# Reshaping a nanobody's interface with a phage head closure protein

The starting design was a 125-residue nanobody (VHH) that laid its CDR3 along a strand of a phage head closure protein from Bacillota.

Target: MKAADFNRKVAFGTVESKQNPNNGSIKKTFVKQFSLWYAPKTRTLNQQYQIQGTPLDNTKVIVVRHNTAVEGIKVAQIDGMMYDIVQYSPDESNSIITYDFVTLKRRA

Starting nanobody: QVQLQESGGGLVQAGGSLRLSCAASGRTFSTYDMGWFRKAPGKEREFVAAIESDNNTTYYADSVKGRFAFSRDNAKNTVYLQMNSLKPEDTAVYYCVASNRIEYYLNLPSEYAYWGQGTQVTVSS

Predicted structure:
């Protein structure tokens, strides 16, 4: 993969709830922790067929440069759209340039 | 889609205890925040408790805090509301609710799309 392929931005973060002491409301919000540049990953027809009807159905994969900060992150935002991170596939090799695969599922 | 069924309501004397259950159907139960609201005659629906899907953090209305305990069993797709030290003021129909929204107010009834049919709790003095 080339550096120019990583020209799209994804925000990674958490969902936090805060109770307002003045009125008692409890608001759940997305809190961005960091952003990375990503490249989209198109599944082959065979890969798409293999995930049909599994929990990975209706998901998409993005590629980021290896970054362990993504481990344990639950939510991502792309272009105002919110996604659950349902799979994180890091490349833990000793290669100089390594890529992580992040599988995203949009909530209904 | 999630369908909710409450059980465990009934008549109890003041100071007593009840445990409400809410069984949920659906493949992605673990991604839903769950909650309880109650409605007494002549009153609006009142927030009772919520439990978050990700970390099981619980929130309680001030009127029940310290007396009610909300818990979740993802293996059984069920949540429980343990109600202790019950008072006549706790008399209401209790509704189980669910949400898979990422951003919303947990204590507003208008935010929830999924509601059970309710179970009556009556606390006699």

Structures and outcomes were computed rather than measured, with each change in binding reflecting how a structure prediction model rated that variant's interface. Numbering is sequential along each chain, not an antibody scheme, and residues belong to the nanobody unless marked as the target's.

Tyr104 and Leu106 paired backbone to backbone with target Lys28 and Ile26, while Glu103 and Asn107 added hydrogen bonds on either side. Tyr105 lay against target Ser25 and Lys27, and Ile102 against target Met82 and Arg107. Outside CDR3, Asp33 formed a salt bridge with target Lys28, Glu52 hydrogen-bonded to target Ser17, and Phe47 and Tyr59 touched target Ile26. This design was the first reference, meaning the best so far, on which each variant was built and against which it was judged.

## 1. Tyr104→Phe

This CDR3 swap came out about level with the reference in the prediction. Phenylalanine kept the backbone hydrogen bond with target Lys28 but stopped packing against it, while Asp33 gained such a contact. The hydroxyl appeared dispensable, but Tyr104 stayed.

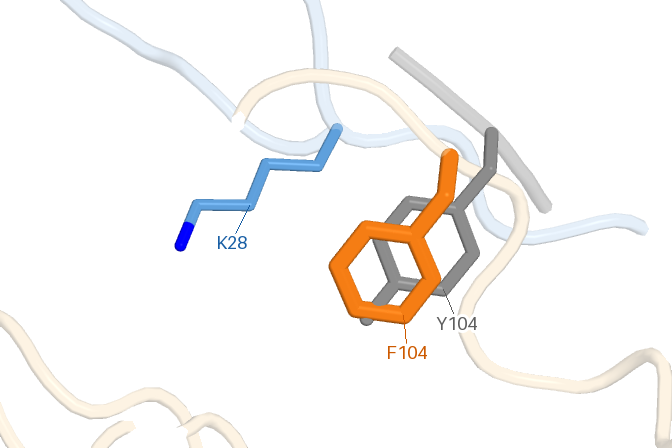
Tyr104→Phe beside target Lys28, with the old side chain gray, the new one orange and the target blue. Throughout, dashed lines are the polar contacts of just the one model drawn; the description keeps to bonds found in a majority of the models.

## 2. Tyr105→Gly

Glycine at 105 fell far behind in the prediction. The tyrosine had covered target Ser25 and Lys27, and without it the nanobody could not be placed reliably. Losing that surface, or loosening the backbone between two strand-pairing residues, may have been responsible.

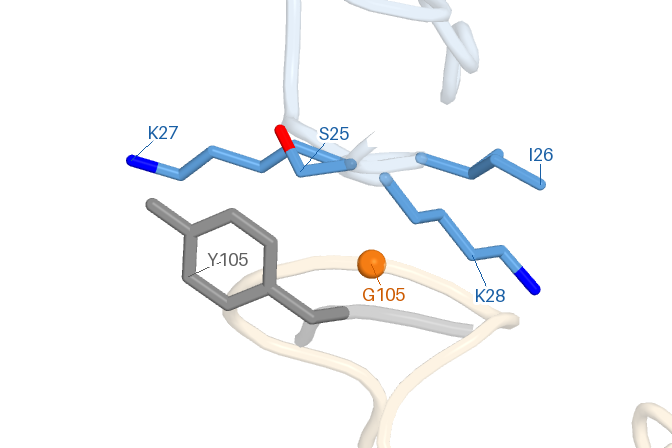
Tyr105→Gly laid onto the reference pose, with target Ser25, Ile26, Lys27 and Lys28.

## 3. Asp33→Tyr

The prediction put this CDR1 swap far behind. Aspartate had paired with target Lys28, whereas the tyrosine variant had no convincing binding mode. A bulky neutral ring cannot make that salt bridge, which suggested that the small acid mattered.

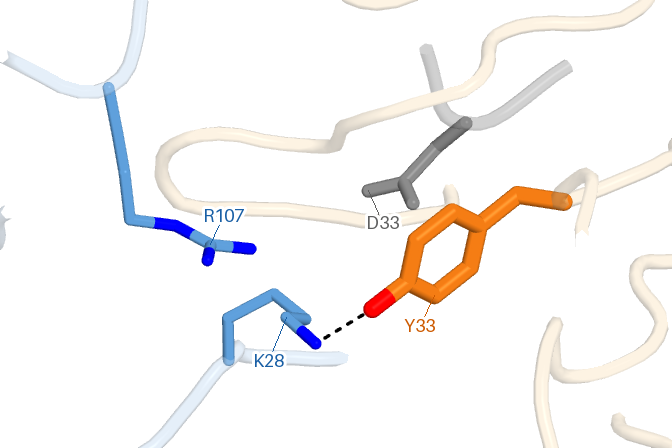
Asp33→Tyr with target Lys28 and Arg107.

## 4. Leu106→Met

Methionine at CDR3 position 106 ran about even in the prediction and was not adopted. It preserved leucine's backbone pairing and packing with target Ile26 but lost the contact with target Lys28, and Asn107 lost its hydrogen bond to target Gly24. Either hydrophobic side chain seemed adequate.

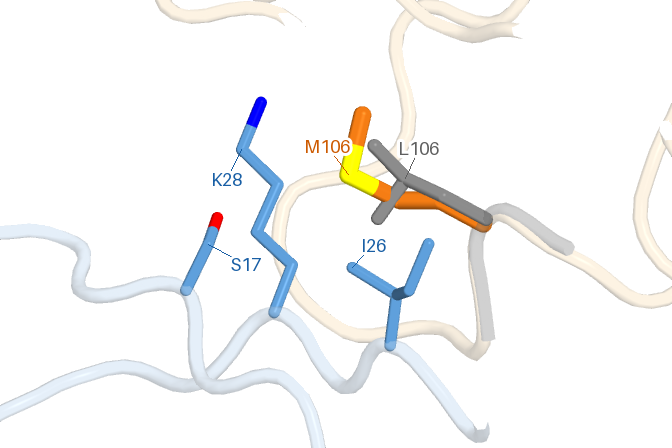
Leu106→Met with target Ser17, Ile26 and Lys28.

## 5. Tyr105→Leu

With leucine at 105, the variant came out far behind in the prediction. No dependable pose emerged to show what became of the contacts with target Ser25 and Lys27. Since leucine lacks glycine's flexibility, a need for a flat ring or a polar group better explained both results.

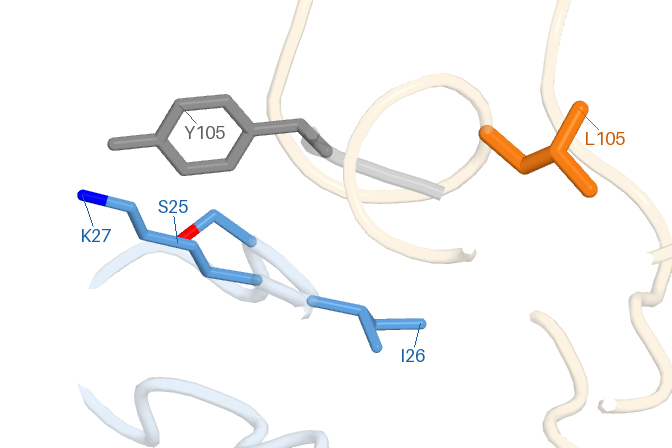
Tyr105→Leu laid onto the reference pose, with target Ser25, Ile26 and Lys27.

## 6. Tyr104→Val

Valine at 104 came out ahead in the prediction, and this variant became the reference. Like tyrosine, it paired with and packed against target Lys28, and Asp33 and Glu52 now pressed on that lysine too. A backbone hydrogen bond to target Arg107 passed from Asn100 to Thr31, and Tyr59 lost its packing on target Ser17. Valine's β-branched shape favors strands, and its smaller size may have let the acids close in.

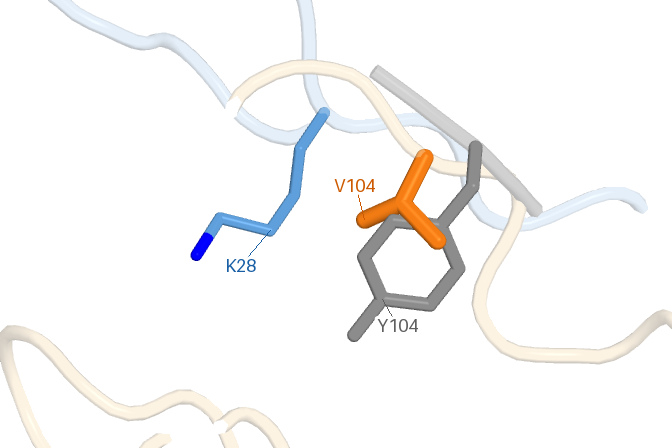
Tyr104→Val beside target Lys28.

## 7. Ser53→Trp, Asn100→Glu and Ile102→Glu

Together these swaps landed far behind in the prediction, with no trustworthy pose. Ser53 in CDR2 had only grazed target Lys28, Asn100 had rested on target Arg107, and Ile102 had contacted target Val75, Met82, Tyr83 and Arg107. Putting a charge on that largely hydrophobic patch was a plausible cause, but the three effects could not be separated.

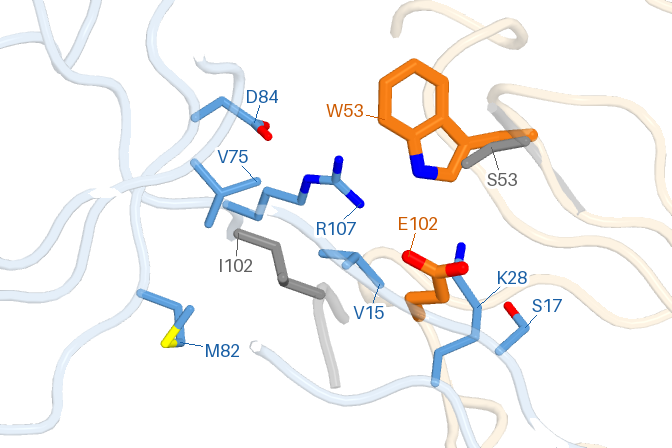
Ile102→Glu and Ser53→Trp laid onto the reference pose, with target residues including Lys28, Val75, Met82 and Arg107.

## 8. Ile102→Phe

The prediction placed phenylalanine at 102 ahead, and it was carried forward with Val104. The ring kept isoleucine's contacts with target Val75, Met82, Tyr83 and Arg107 and also reached target Asp84, so it probably filled the patch better. Nearby, Glu103 traded packing on target Phe30 for target Met82, and Arg101 replaced Thr31 in hydrogen-bonding to target Arg107. Glu52 stopped packing against target Lys28.

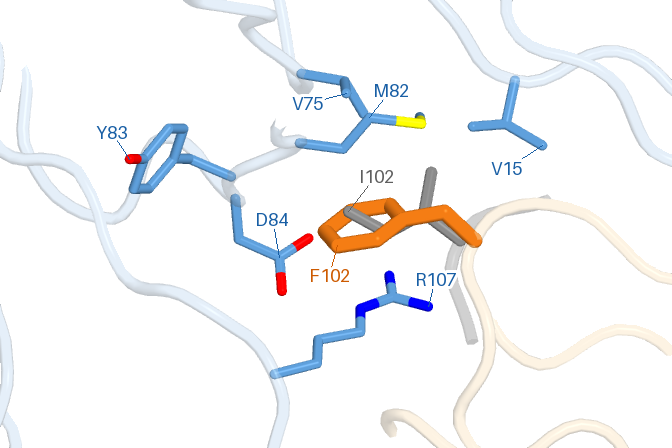
Ile102→Phe with target Val15, Val75, Met82, Tyr83, Asp84 and Arg107.

## 9. Phe102→Arg

Arginine at the same position dropped far behind in the prediction. It formed a salt bridge with target Asp84 and still touched much of the patch, but lost target Tyr83 and brought positive charge close to target Lys28 and Arg107. Arg101, Glu103 and Tyr105 also lost contacts. Repulsion and the missing ring probably outweighed the new ion pair.

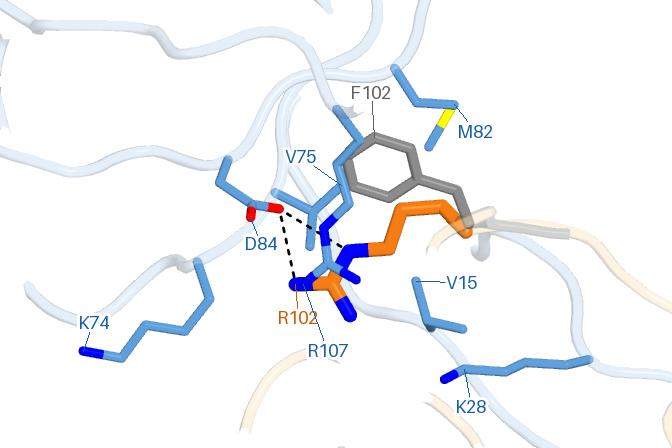
Phe102→Arg with target residues including Lys28, Val75, Met82, Asp84 and Arg107.

## 10. Glu52→Asp

Shortening this CDR2 acid left the prediction about unchanged, so the reference stood. Aspartate kept the hydrogen bond to target Ser17, and both it and Asp54 gained salt bridges with target Lys28. Tyr59 gained hydrogen bonds to target Ser17, while Tyr105 lost one to target Lys27. The contacts did not explain why the richer network brought no gain.

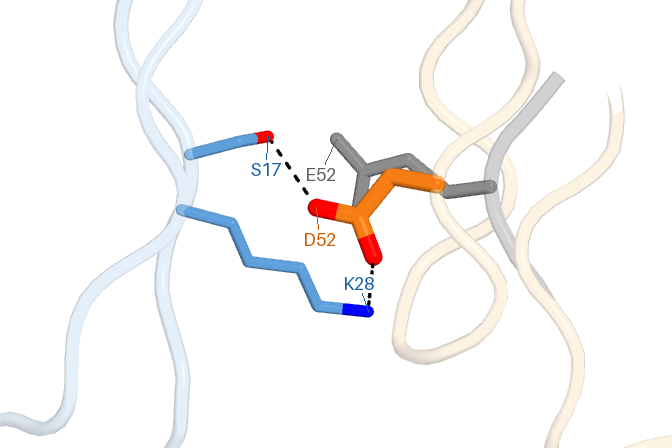
Glu52→Asp with target Ser17 and Lys28.

## 11. Glu52→Asp, Val104→Phe and Ala113→Arg

This combination came out ahead in the prediction, and all three swaps entered the reference. The network around target Ser17 and Lys28 seen with Asp52 returned, and Phe104 kept valine's pairing and packing with target Lys28. In CDR3, Arg113 hydrogen-bonded to the backbone of target Ala108, where alanine had made no lasting contact. Arg101 and Tyr105 lost their hydrogen bonds to target Arg107 and Lys27.

Asp52 alone had been neutral, and Phe104 had earlier only matched tyrosine. That made Arg113 a plausible contributor, but it was never tested alone, and the swaps may have worked jointly.

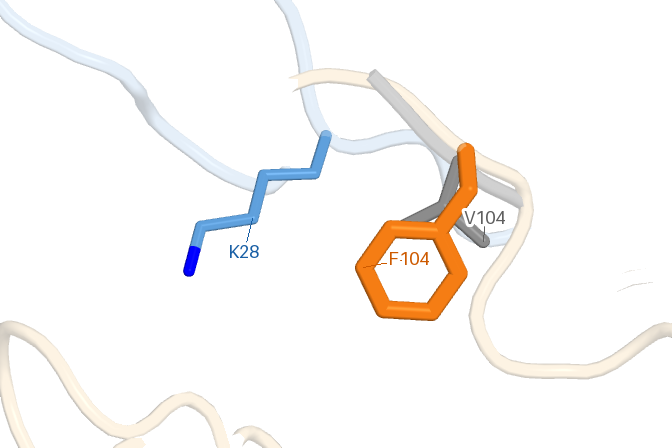
Val104→Phe beside target Lys28.

## 12. Asp52→Tyr, Ser53→Pro and Phe104→Trp

These swaps sent the variant far behind in the prediction, and its position on the target became uncertain. All three sites had bordered target Lys28: Asp52 through a salt bridge, Ser53 marginally, and Phe104 through pairing and packing. The lost charge, a proline constraining CDR2 or crowding by larger rings could each have contributed.

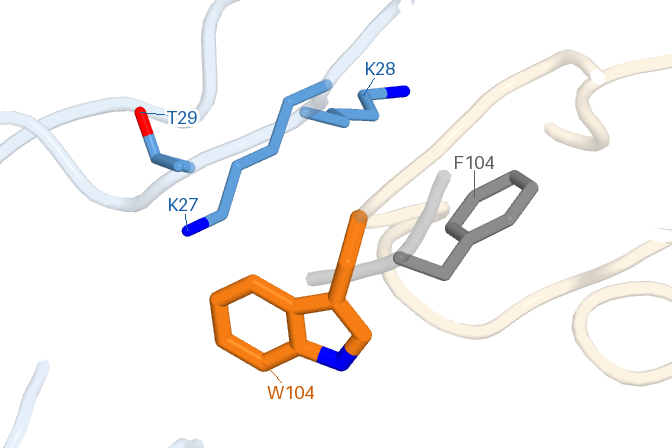
Phe104→Trp laid onto the reference pose, with target Lys27, Lys28 and Thr29.

## 13. Arg101→Lys, Glu103→Ser and Arg113→Asn

In the prediction, this set of CDR3 swaps trailed far behind. Glu103 had touched target Thr29 and Met82 and hydrogen-bonded to the backbone of target Phe30, whereas serine merely brushed target Lys28. Asn113 lost the hold on target Ala108, although Lys101, at a previously marginal position, now lay against it. Phe102 also lost target Val75. New contacts from Asp54 and Tyr60 apparently did not compensate. The shorter side chains at 103 and 113 were likely causes, though neither was isolated.

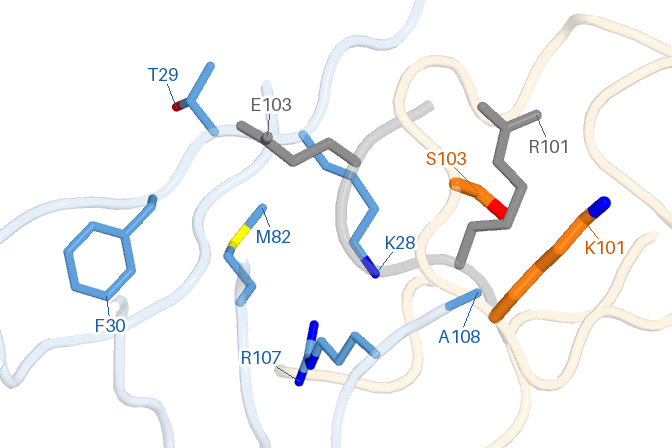
Glu103→Ser and Arg101→Lys with target Lys28, Thr29, Phe30, Met82, Arg107 and Ala108.

## 14. Asp33→Pro

Proline at 33 came out far behind in the prediction. It still touched target Lys28, but the salt bridge vanished and the pose shifted, costing Tyr59, Asn100 and Phe102 contacts with target Ser17, Arg107 and Val15, respectively. Proline may have distorted CDR1, but the similar result with tyrosine pointed to the missing acid.

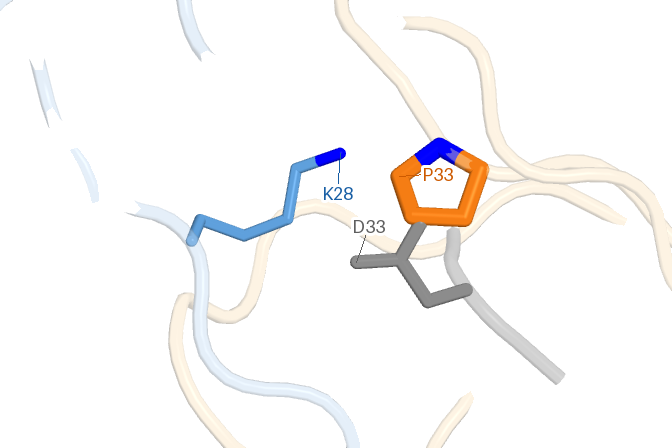
Asp33→Pro beside target Lys28.

## 15. Phe102→Trp

Enlarging the ring at 102 put the variant behind in the prediction. Tryptophan touched the same target residues as phenylalanine, while Glu103 lost target Met82 and Asp54 gained target Val15. The indole may have crowded its neighbor, but the contacts offered little further explanation.

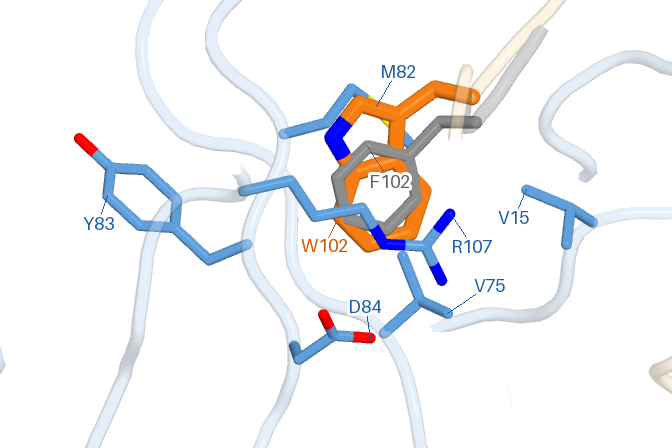
Phe102→Trp with target Val15, Val75, Met82, Tyr83, Asp84 and Arg107.

## 16. Tyr105→His

Histidine at 105 roughly tied with the reference in the prediction, and tyrosine stayed. It kept the contact with target Lys27 and gave up target Ser25. Set beside glycine and leucine, this suggested that a flat, polar ring along the lysine was what counted.

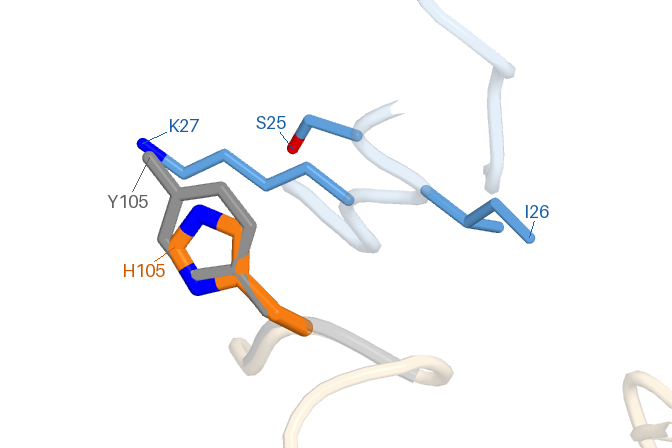
Tyr105→His with target Ser25, Ile26 and Lys27.

## The resulting design and what the target wants

The best design overall was variant 11, which came out far ahead of the start in the prediction and had a confidently modelled interface. It differed from the start by Glu52→Asp, Ile102→Phe, Tyr104→Phe and Ala113→Arg.

Final nanobody: QVQLQESGGGLVQAGGSLRLSCAASGRTFSTYDMGWFRKAPGKEREFVAAIDSDNNTTYYADSVKGRFAFSRDNAKNTVYLQMNSLKPEDTAVYYCVASNRFEFYLNLPSEYRYWGQGTQVTVSS

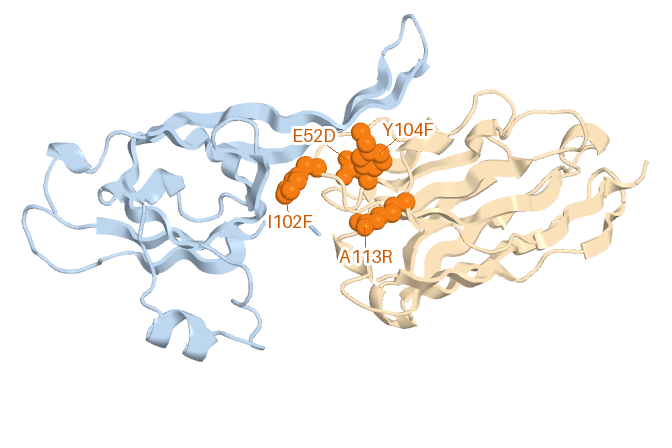
The final complex, with the target pale blue, the nanobody pale orange and the side chains that differ from the start as orange spheres.

The predictions favored a CDR3 that paired with the target strand at Ile26 and Lys28, using valine or phenylalanine at 104 and leucine or methionine at 106. Between them, position 105 did best with a polar aromatic ring, either tyrosine or histidine. On the target's Val75 and Met82 patch, phenylalanine at 102 beat both isoleucine and tryptophan.

They also favored acids around target Lys28, with the clearest evidence for Asp33, joined in the best design by Asp52 and Asp54. Long polar side chains reaching the target backbone, Glu103 and Arg113, looked useful, though only combined swaps tested them. The changes to avoid, as predicted, were removing the acid at 33, removing the ring at 105, and putting charge or excess bulk at 102.